# Antibody side chains at the surface of thioredoxin

The target is thioredoxin, a small protein that reduces disulfide bonds in other proteins.

Target sequence: MSDKIIHITDASFATEVLNASSPVLVDFWAAWCGPCKMIAPILDEVAEEYTGKLTIAKLNIDENPGTAPKYGIRGIPTLLLFKNGEVAATKVGALSKTQLKEFLDENL

The binder is an antibody Fv with heavy (VH) and light (VL) variable domains.

Starting sequences: VH: EVQLVQSGAEVKKPGSSVKVSCKASGGTFRYYNISWVRQAPGQGLEWMGGIILIFGTTNYAQKFQGRVTITADESTSTAYMELSSLRSEDTAVYYCAREHFWGGIDPDEIASWGQGTLVTVSS VL: NFMLTQPHSVSESPGKTVTISCTRSSGFIRANFVYWYQQRPGSAPTTVIYRNDERPSGVPDRFSGSIDSSSNSASLTISGLKTEDEADYYCQSNGSIERNDVFGGGTKLTVL

Folding the sequences together gives this model.
């Protein structure tokens, strides 16, 4: 089920996000973040439904402290949509599945 | 609700330094992103720099690089901005502002501004 | 680096609607959040819109924010104008690469 989600690191970010051939939605999260846990199952469902259109990646900010500051991340959860190695759109906070799909459909 | 209370007005001579404080109440201080913004008389808002407390990182506008230092003290929930080598053109109202939150908190928390601190630089 | 361009002034009659634009010179307006601040004379700024289109508690729903990717701009719309809305309005966003916040030049709203 959740095997469609890739778990990335500071070291793998360039290869898995910046150099990706398709859009990547990056979820910046941490284990202590309640709203992050609320959207996790939603991300799993959307990853299945958007197979072939989008890759969903998760970056734990405690284990990988180097990437979030580079992108001006100022709260979590934060979703950054990358297209062709650049940030195309941002969403902050917990959201419903419907809200996430609307966000993706508007920006893919 | 987050409240930001700044230190009082100051009169300074050219070449000196000023350190303005910004004490926060409400919320959890380590999750704050604090910005410092100034406004010269009759002018618009100008970003000077900020601190992201959970990462411990600071960023400064290039114009102020080398003259501004932003720090924070978590034990007192207070952020500081120190501007050195003051000139008359540094006469302004200096604001601290909180931009958004961290740590699993509902995004309904709002950004807030301190009341401002007038710094007058005159000979 | 980038700039945010606002009109210098706008005016409109009480009860009418005004829209204040904020155009980003480089990079995508949608890639970073836009914030809107109201500043009355002699007062600190207050936030009227955060994260593009969200209102803080206590801000009337006649204040709204929007993003237009095609013009690379944000807008603040104030409907049902009241004389108390007369103020300076600033937009703000930040750079994606250099974590550098930028304010627009400000717009003076006059309610006639």

The site includes thioredoxin's Trp32 to Pro35, the stretch from Ala68 to Pro77, and the strand carrying Val92. Numbering is sequential along each chain and follows no antibody scheme. All structures here are computer models, and their binding effects are predicted rather than measured. Each mutant is built on, and compared with, the running best, which is initially the starting design.

## CDR-H3 and the light-chain loops

Claim: the VH p.His100Trp mutant is a better predicted binder than the running best. Agree or disagree?

Result: Disagree; it is predicted to be about equal, and histidine stays. VH His100, in CDR-H3, only grazes target Arg74, which may explain the tolerance. The tryptophan mutant cannot be placed reliably, so its contacts are unknown.

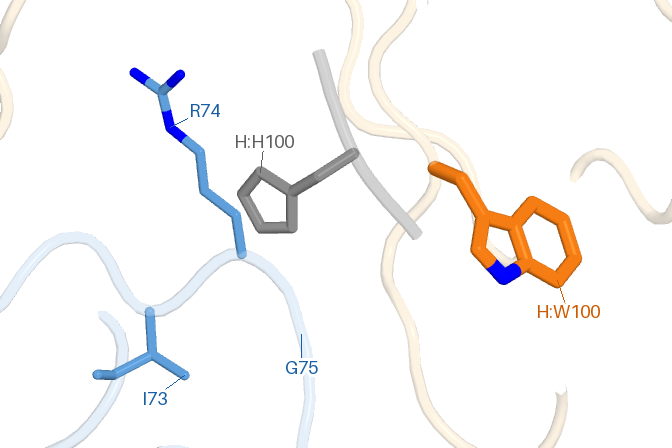
VH p.His100Trp beside target Ile73, Arg74 and Gly75, with the old side chain gray, the new one orange and target residues blue. These views use one predicted model apiece and draw its polar contacts as dashes; the text goes by what most predictions agree on, which may be fewer bonds.

State how VL p.Asp101Phe alters the interaction with the target.

Result: The predicted interaction is diminished, and the change is dropped. VL Asp101, in CDR-L3, forms a salt bridge with target Arg74. The mutant's placement is uncertain, but an uncharged ring cannot supply that pairing.

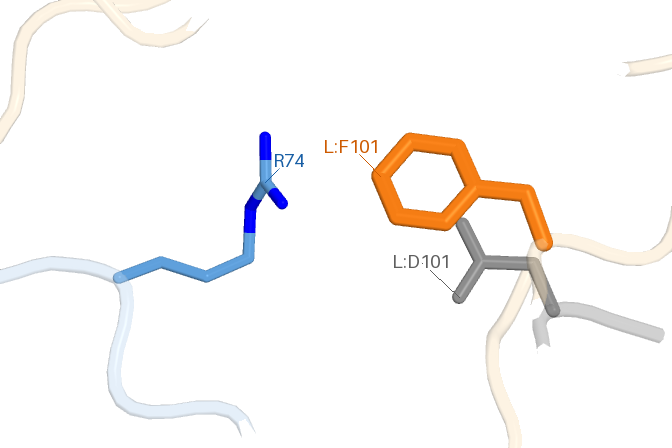
VL p.Asp101Phe beside target Arg74.

Predict the consequence of VL p.Phe28Leu/p.Glu98Pro for target engagement.

Result: Probably stronger engagement, and both changes are kept. VL Phe28, in CDR-L1, brushes target Glu86 and Val87, whereas leucine makes no lasting contact. Neither glutamate nor proline at VL 98 holds the target, but neighboring VL Ile97 now rests against target Tyr71. Proline may favor a useful CDR-L3 shape, though the two changes cannot be credited separately.

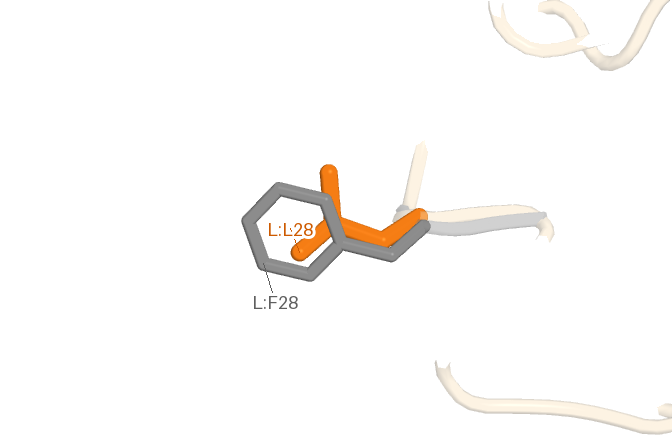
VL p.Phe28Leu in superimposed binders, with no target residue near enough to draw.

## Around target Arg74

Claim: the VH p.Asn33Glu/p.Glu99Gln mutant is a better predicted binder than the running best. Agree or disagree?

Result: Disagree; it is predicted to bind far worse and is discarded. VH Asn33, in CDR-H1, hydrogen-bonds to the backbone of target Arg74, while VH Glu99, in CDR-H3, pairs with its charge. No dependable bound structure emerges for the mutant. Glutamine removes a negative charge, and adding one at VH 33 apparently does not compensate.

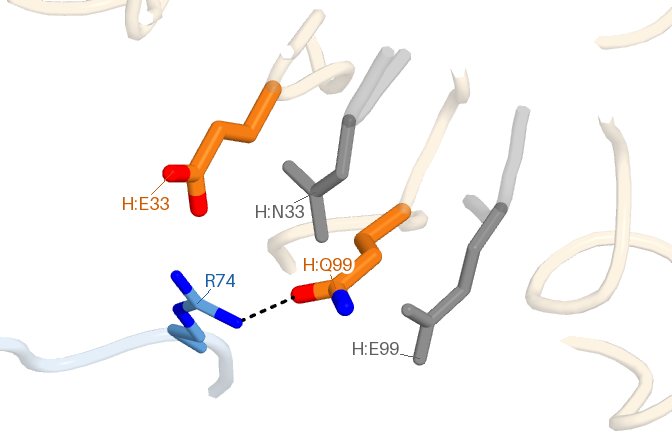
VH p.Asn33Glu/p.Glu99Gln beside target Arg74.

State how VL p.Asp101Tyr alters the interaction with the target.

Result: The modelled interaction is diminished, so aspartate stays. The mutant's contacts are unresolved, but tyrosine, like phenylalanine, cannot keep the salt bridge to target Arg74. A polar hydroxyl seems no substitute for a compact, charged carboxylate.

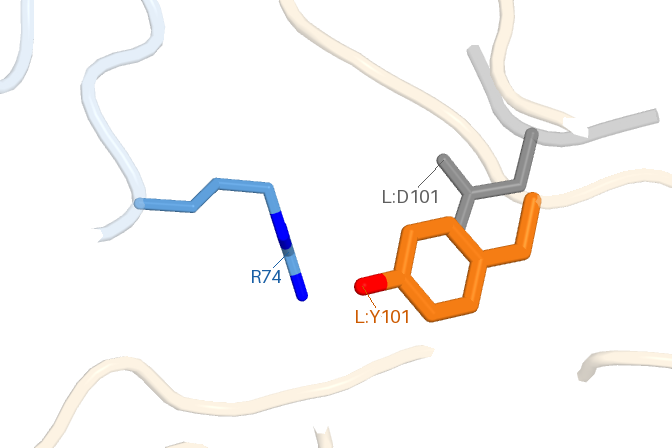
VL p.Asp101Tyr beside target Arg74.

Predict the consequence of VH p.Phe101Ile/VL p.Asp101Met for target engagement.

Result: Probably much weaker engagement, and neither change is kept. VH Phe101, in CDR-H3, nestles among target Trp32, Ile61, Arg74, Gly75 and Ile76. The smaller isoleucine may fill that space poorly, while methionine forfeits the VL salt bridge to target Arg74. The mutant has no trustworthy placement, and each change's share of the loss is unknown.

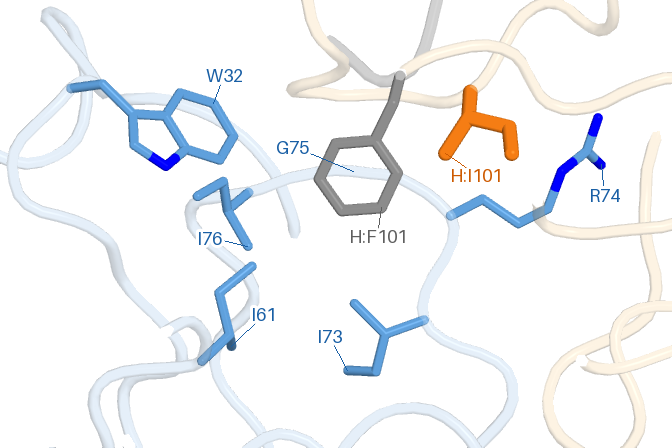
VH p.Phe101Ile, superimposed, among target Trp32, Ile61 and Ile73 to Ile76.

## The heavy-chain loops and neighboring CDR-L3

Claim: the VH p.Trp102Ile mutant is a better predicted binder than the running best. Agree or disagree?

Result: Agree; it is predicted to bind better and becomes the running best. VH Trp102, in CDR-H3, lies against target Val92 and shares a backbone hydrogen bond with target Ile76. Isoleucine instead meets target Trp32 and Pro35. The backbones of VH Phe101 and Gly103 now bond to that of target Ile76, and VH Tyr31 contacts target Trp32. A smaller hydrophobic side chain plausibly lets the loop settle more snugly.

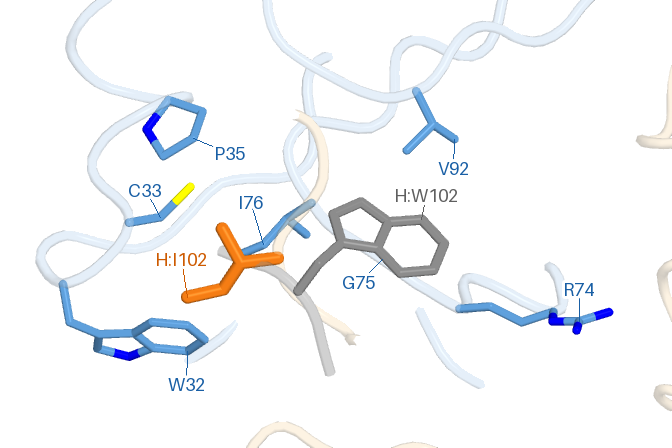
VH p.Trp102Ile with target Trp32, Cys33, Pro35, Ile76 and Val92.

State how VH p.Asn33Trp alters the interaction with the target.

Result: The predicted interaction is greatly diminished, and asparagine stays. Its small amide bonds to the backbone of target Arg74, where a bulky indole probably cannot fit. No clear binding arrangement is found for the mutant.

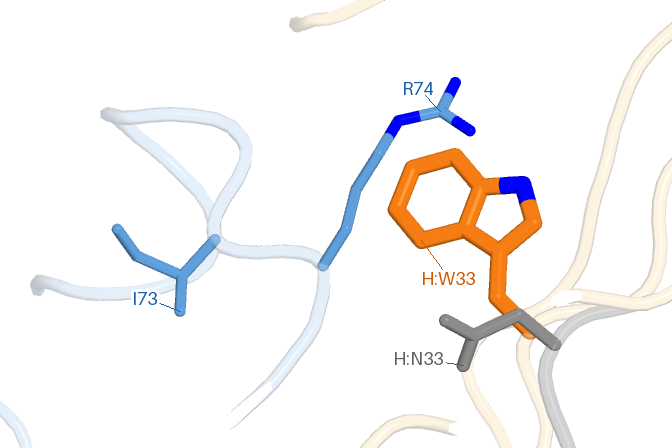
VH p.Asn33Trp beside target Ile73 and Arg74.

Predict the consequence of VH p.Phe55Lys for target engagement.

Result: Probably much weaker engagement, so the change is dropped. VH Phe55, in CDR-H2, covers target Ile61, Ala68 and Pro69. Lysine's position is uncertain, but burying its charge on this nonpolar patch would likely be costly.

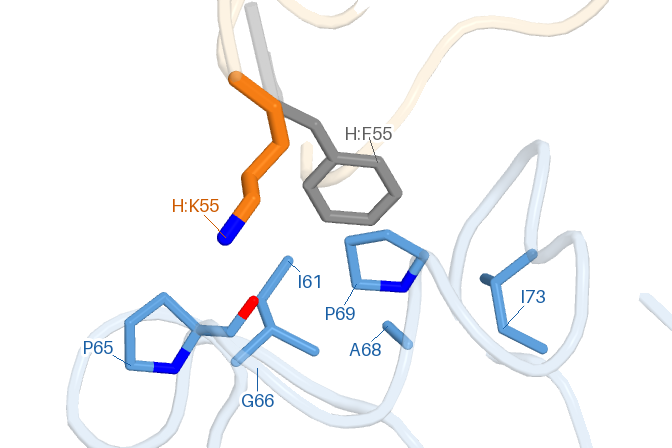
VH p.Phe55Lys, superimposed, near target Ile61, Ala68, Pro69 and Ile73.

Claim: the VH p.Asn33Arg/VL p.Arg99Tyr mutant is a better predicted binder than the running best. Agree or disagree?

Result: Disagree; computed binding is far worse, and both changes are discarded. VL Arg99, in CDR-L3, sits near the like-charged target Arg74, so tyrosine could ease repulsion. However, arginine at VH 33 replaces a hydrogen-bonding partner of that same target residue with a long, positive side chain. The mutant cannot be positioned with confidence; the earlier VH 33 mutants suggest, without proving, that losing asparagine contributes.

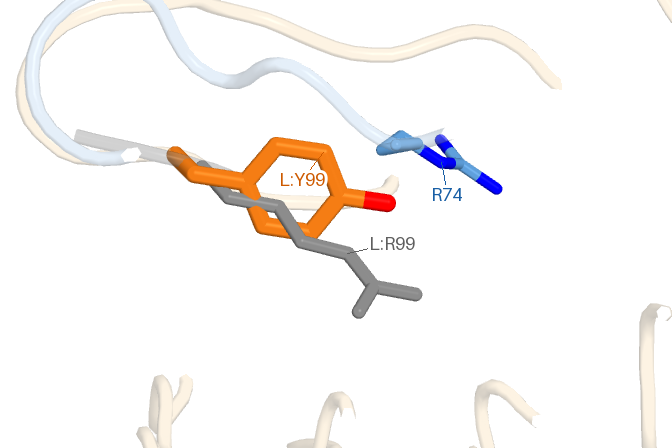
VL p.Arg99Tyr, superimposed, beside target Arg74.

State how VH p.Glu99Val/p.Ile102Lys alters the interaction with the target.

Result: The modelled interaction is greatly diminished, and neither change is kept. Valine cannot reproduce the salt bridge from VH Glu99 to target Arg74, and lysine puts a charge where VH Ile102 touches target Trp32 and Pro35. Either could be harmful, and no reliable structure distinguishes them.

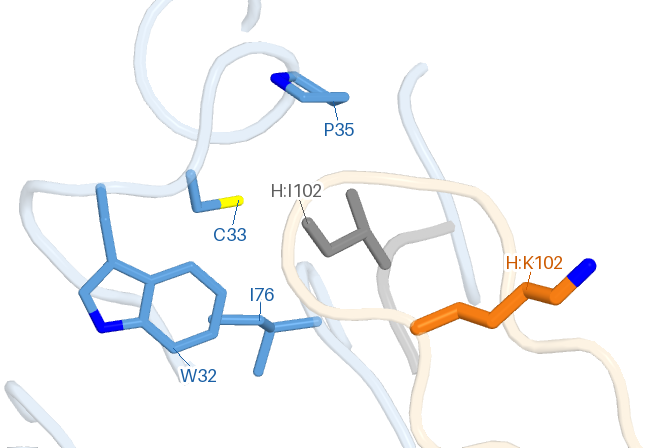
VH p.Ile102Lys near target Trp32, Cys33, Pro35 and Ile76.

## Around target Val92 and Trp32

Predict the consequence of VL p.Leu28Asn/p.Phe33Glu for target engagement.

Result: Probably stronger engagement, and both CDR-L1 changes carry forward. VL Leu28 has no stable contact, whereas asparagine hydrogen-bonds to the backbone of target Ala88. VL Phe33 leans on target Val92; glutamate keeps that contact, bonds to the valine's backbone and reaches target Thr90. VL Glu54 also gains a salt bridge with target Lys91. Polar groups seem to suit this accessible backbone, although neither change is tested alone.

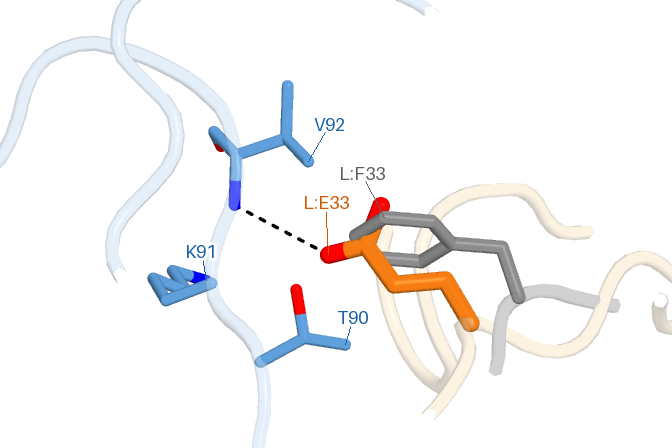
VL p.Phe33Glu beside target Thr90, Lys91 and Val92.

Claim: the VH p.Gly103His mutant is a better predicted binder than the running best. Agree or disagree?

Result: Agree; it is expected to bind better and is kept. Histidine retains glycine's backbone hydrogen bond with target Ile76 and adds packing against target Gly75 and Val92. The binder shifts, bringing VH Ile102 onto target Cys33 and VH Ile105 onto target Pro35. VL Asn28 loses its bond to target Ala88, and VL Arg30 releases target Ala89 and Thr90. The added CDR-H3 packing apparently outweighs these losses.

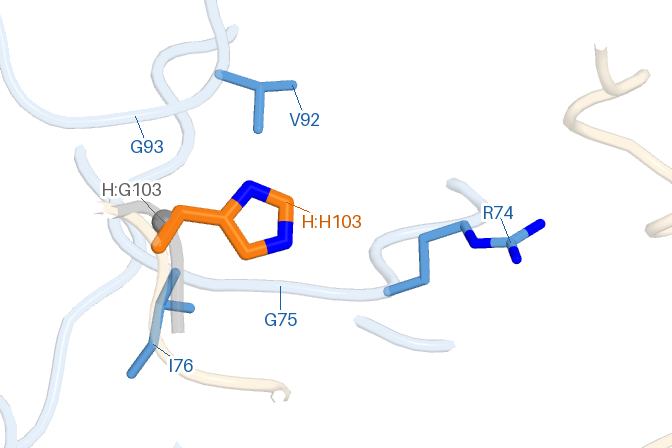
VH p.Gly103His with target Arg74 to Ile76, Val92 and Gly93.

State how VH p.Arg30Val/p.Ile54Ala alters the interaction with the target.

Result: The predicted interaction is diminished, and the pair is dropped. VH Arg30, in CDR-H1, skims target Trp32 and Asp62, while VH Ile54, in CDR-H2, presses against that tryptophan. Neither replacement maintains contact. VH Ile102 also leaves target Cys33, although VL Ile97 gains target Lys70. Shortening VH Ile54 is a plausible cause, but its effect is not isolated.

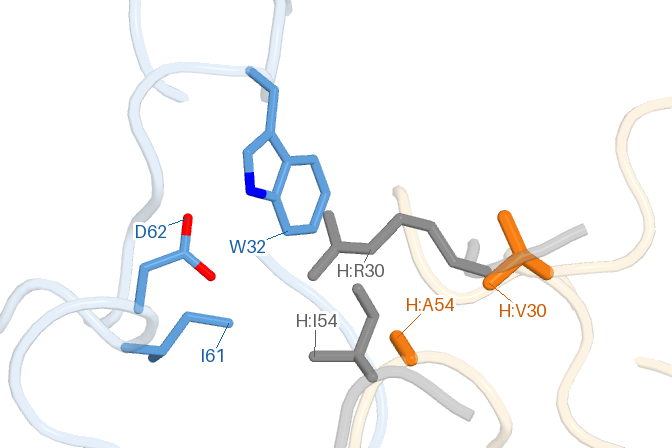
VH p.Arg30Val/p.Ile54Ala near target Trp32, Ile61 and Asp62.

## The whole interface

The overall best design carries VH p.Trp102Ile/p.Gly103His and VL p.Phe28Asn/p.Phe33Glu/p.Glu98Pro. It is predicted to bind far better than the start, with a confidently modelled interface.

Final sequences: VH: EVQLVQSGAEVKKPGSSVKVSCKASGGTFRYYNISWVRQAPGQGLEWMGGIILIFGTTNYAQKFQGRVTITADESTSTAYMELSSLRSEDTAVYYCAREHFIHGIDPDEIASWGQGTLVTVSS VL: NFMLTQPHSVSESPGKTVTISCTRSSGNIRANEVYWYQQRPGSAPTTVIYRNDERPSGVPDRFSGSIDSSSNSASLTISGLKTEDEADYYCQSNGSIPRNDVFGGGTKLTVL

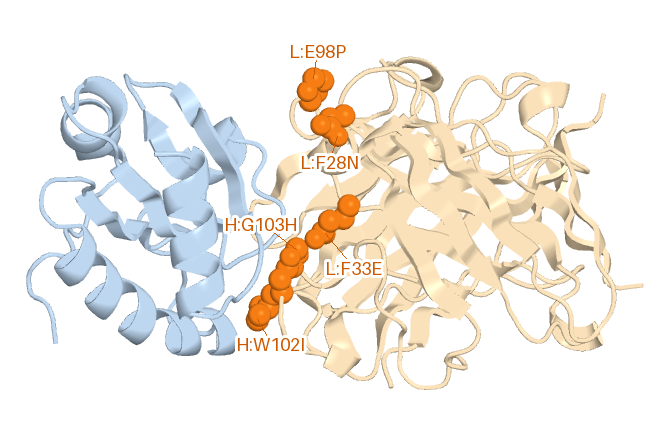
The final complex, with thioredoxin pale blue, the binder pale orange and side chains that differ from the start as orange spheres.

The predictions favor surrounding target Arg74 with acidic side chains at VH 99 and VL 101, plus a small amide at VH 33 for its backbone. They also favor nonpolar packing: VH Phe55 on target Ala68, Pro69 and Ile73, and VH Tyr31, Ile54, Phe101 and Ile102 around target Trp32. In CDR-H3, isoleucine is preferred to tryptophan at VH 102 and histidine to glycine at VH 103, with the loop's backbone bonded to target Ile76. Polar residues at VL 28 and 33 and proline at VL 98 are supported only through paired changes, and none is a steady contact in the final model.

The predictions disfavor aromatic replacements for VL Asp101, bulk at VH 33 and lysine at VH 55. Less certainly, because the changes come in pairs, they argue against neutralizing VH Glu99, placing charge at VH 33 or 102, and shrinking VH Ile54 or Phe101.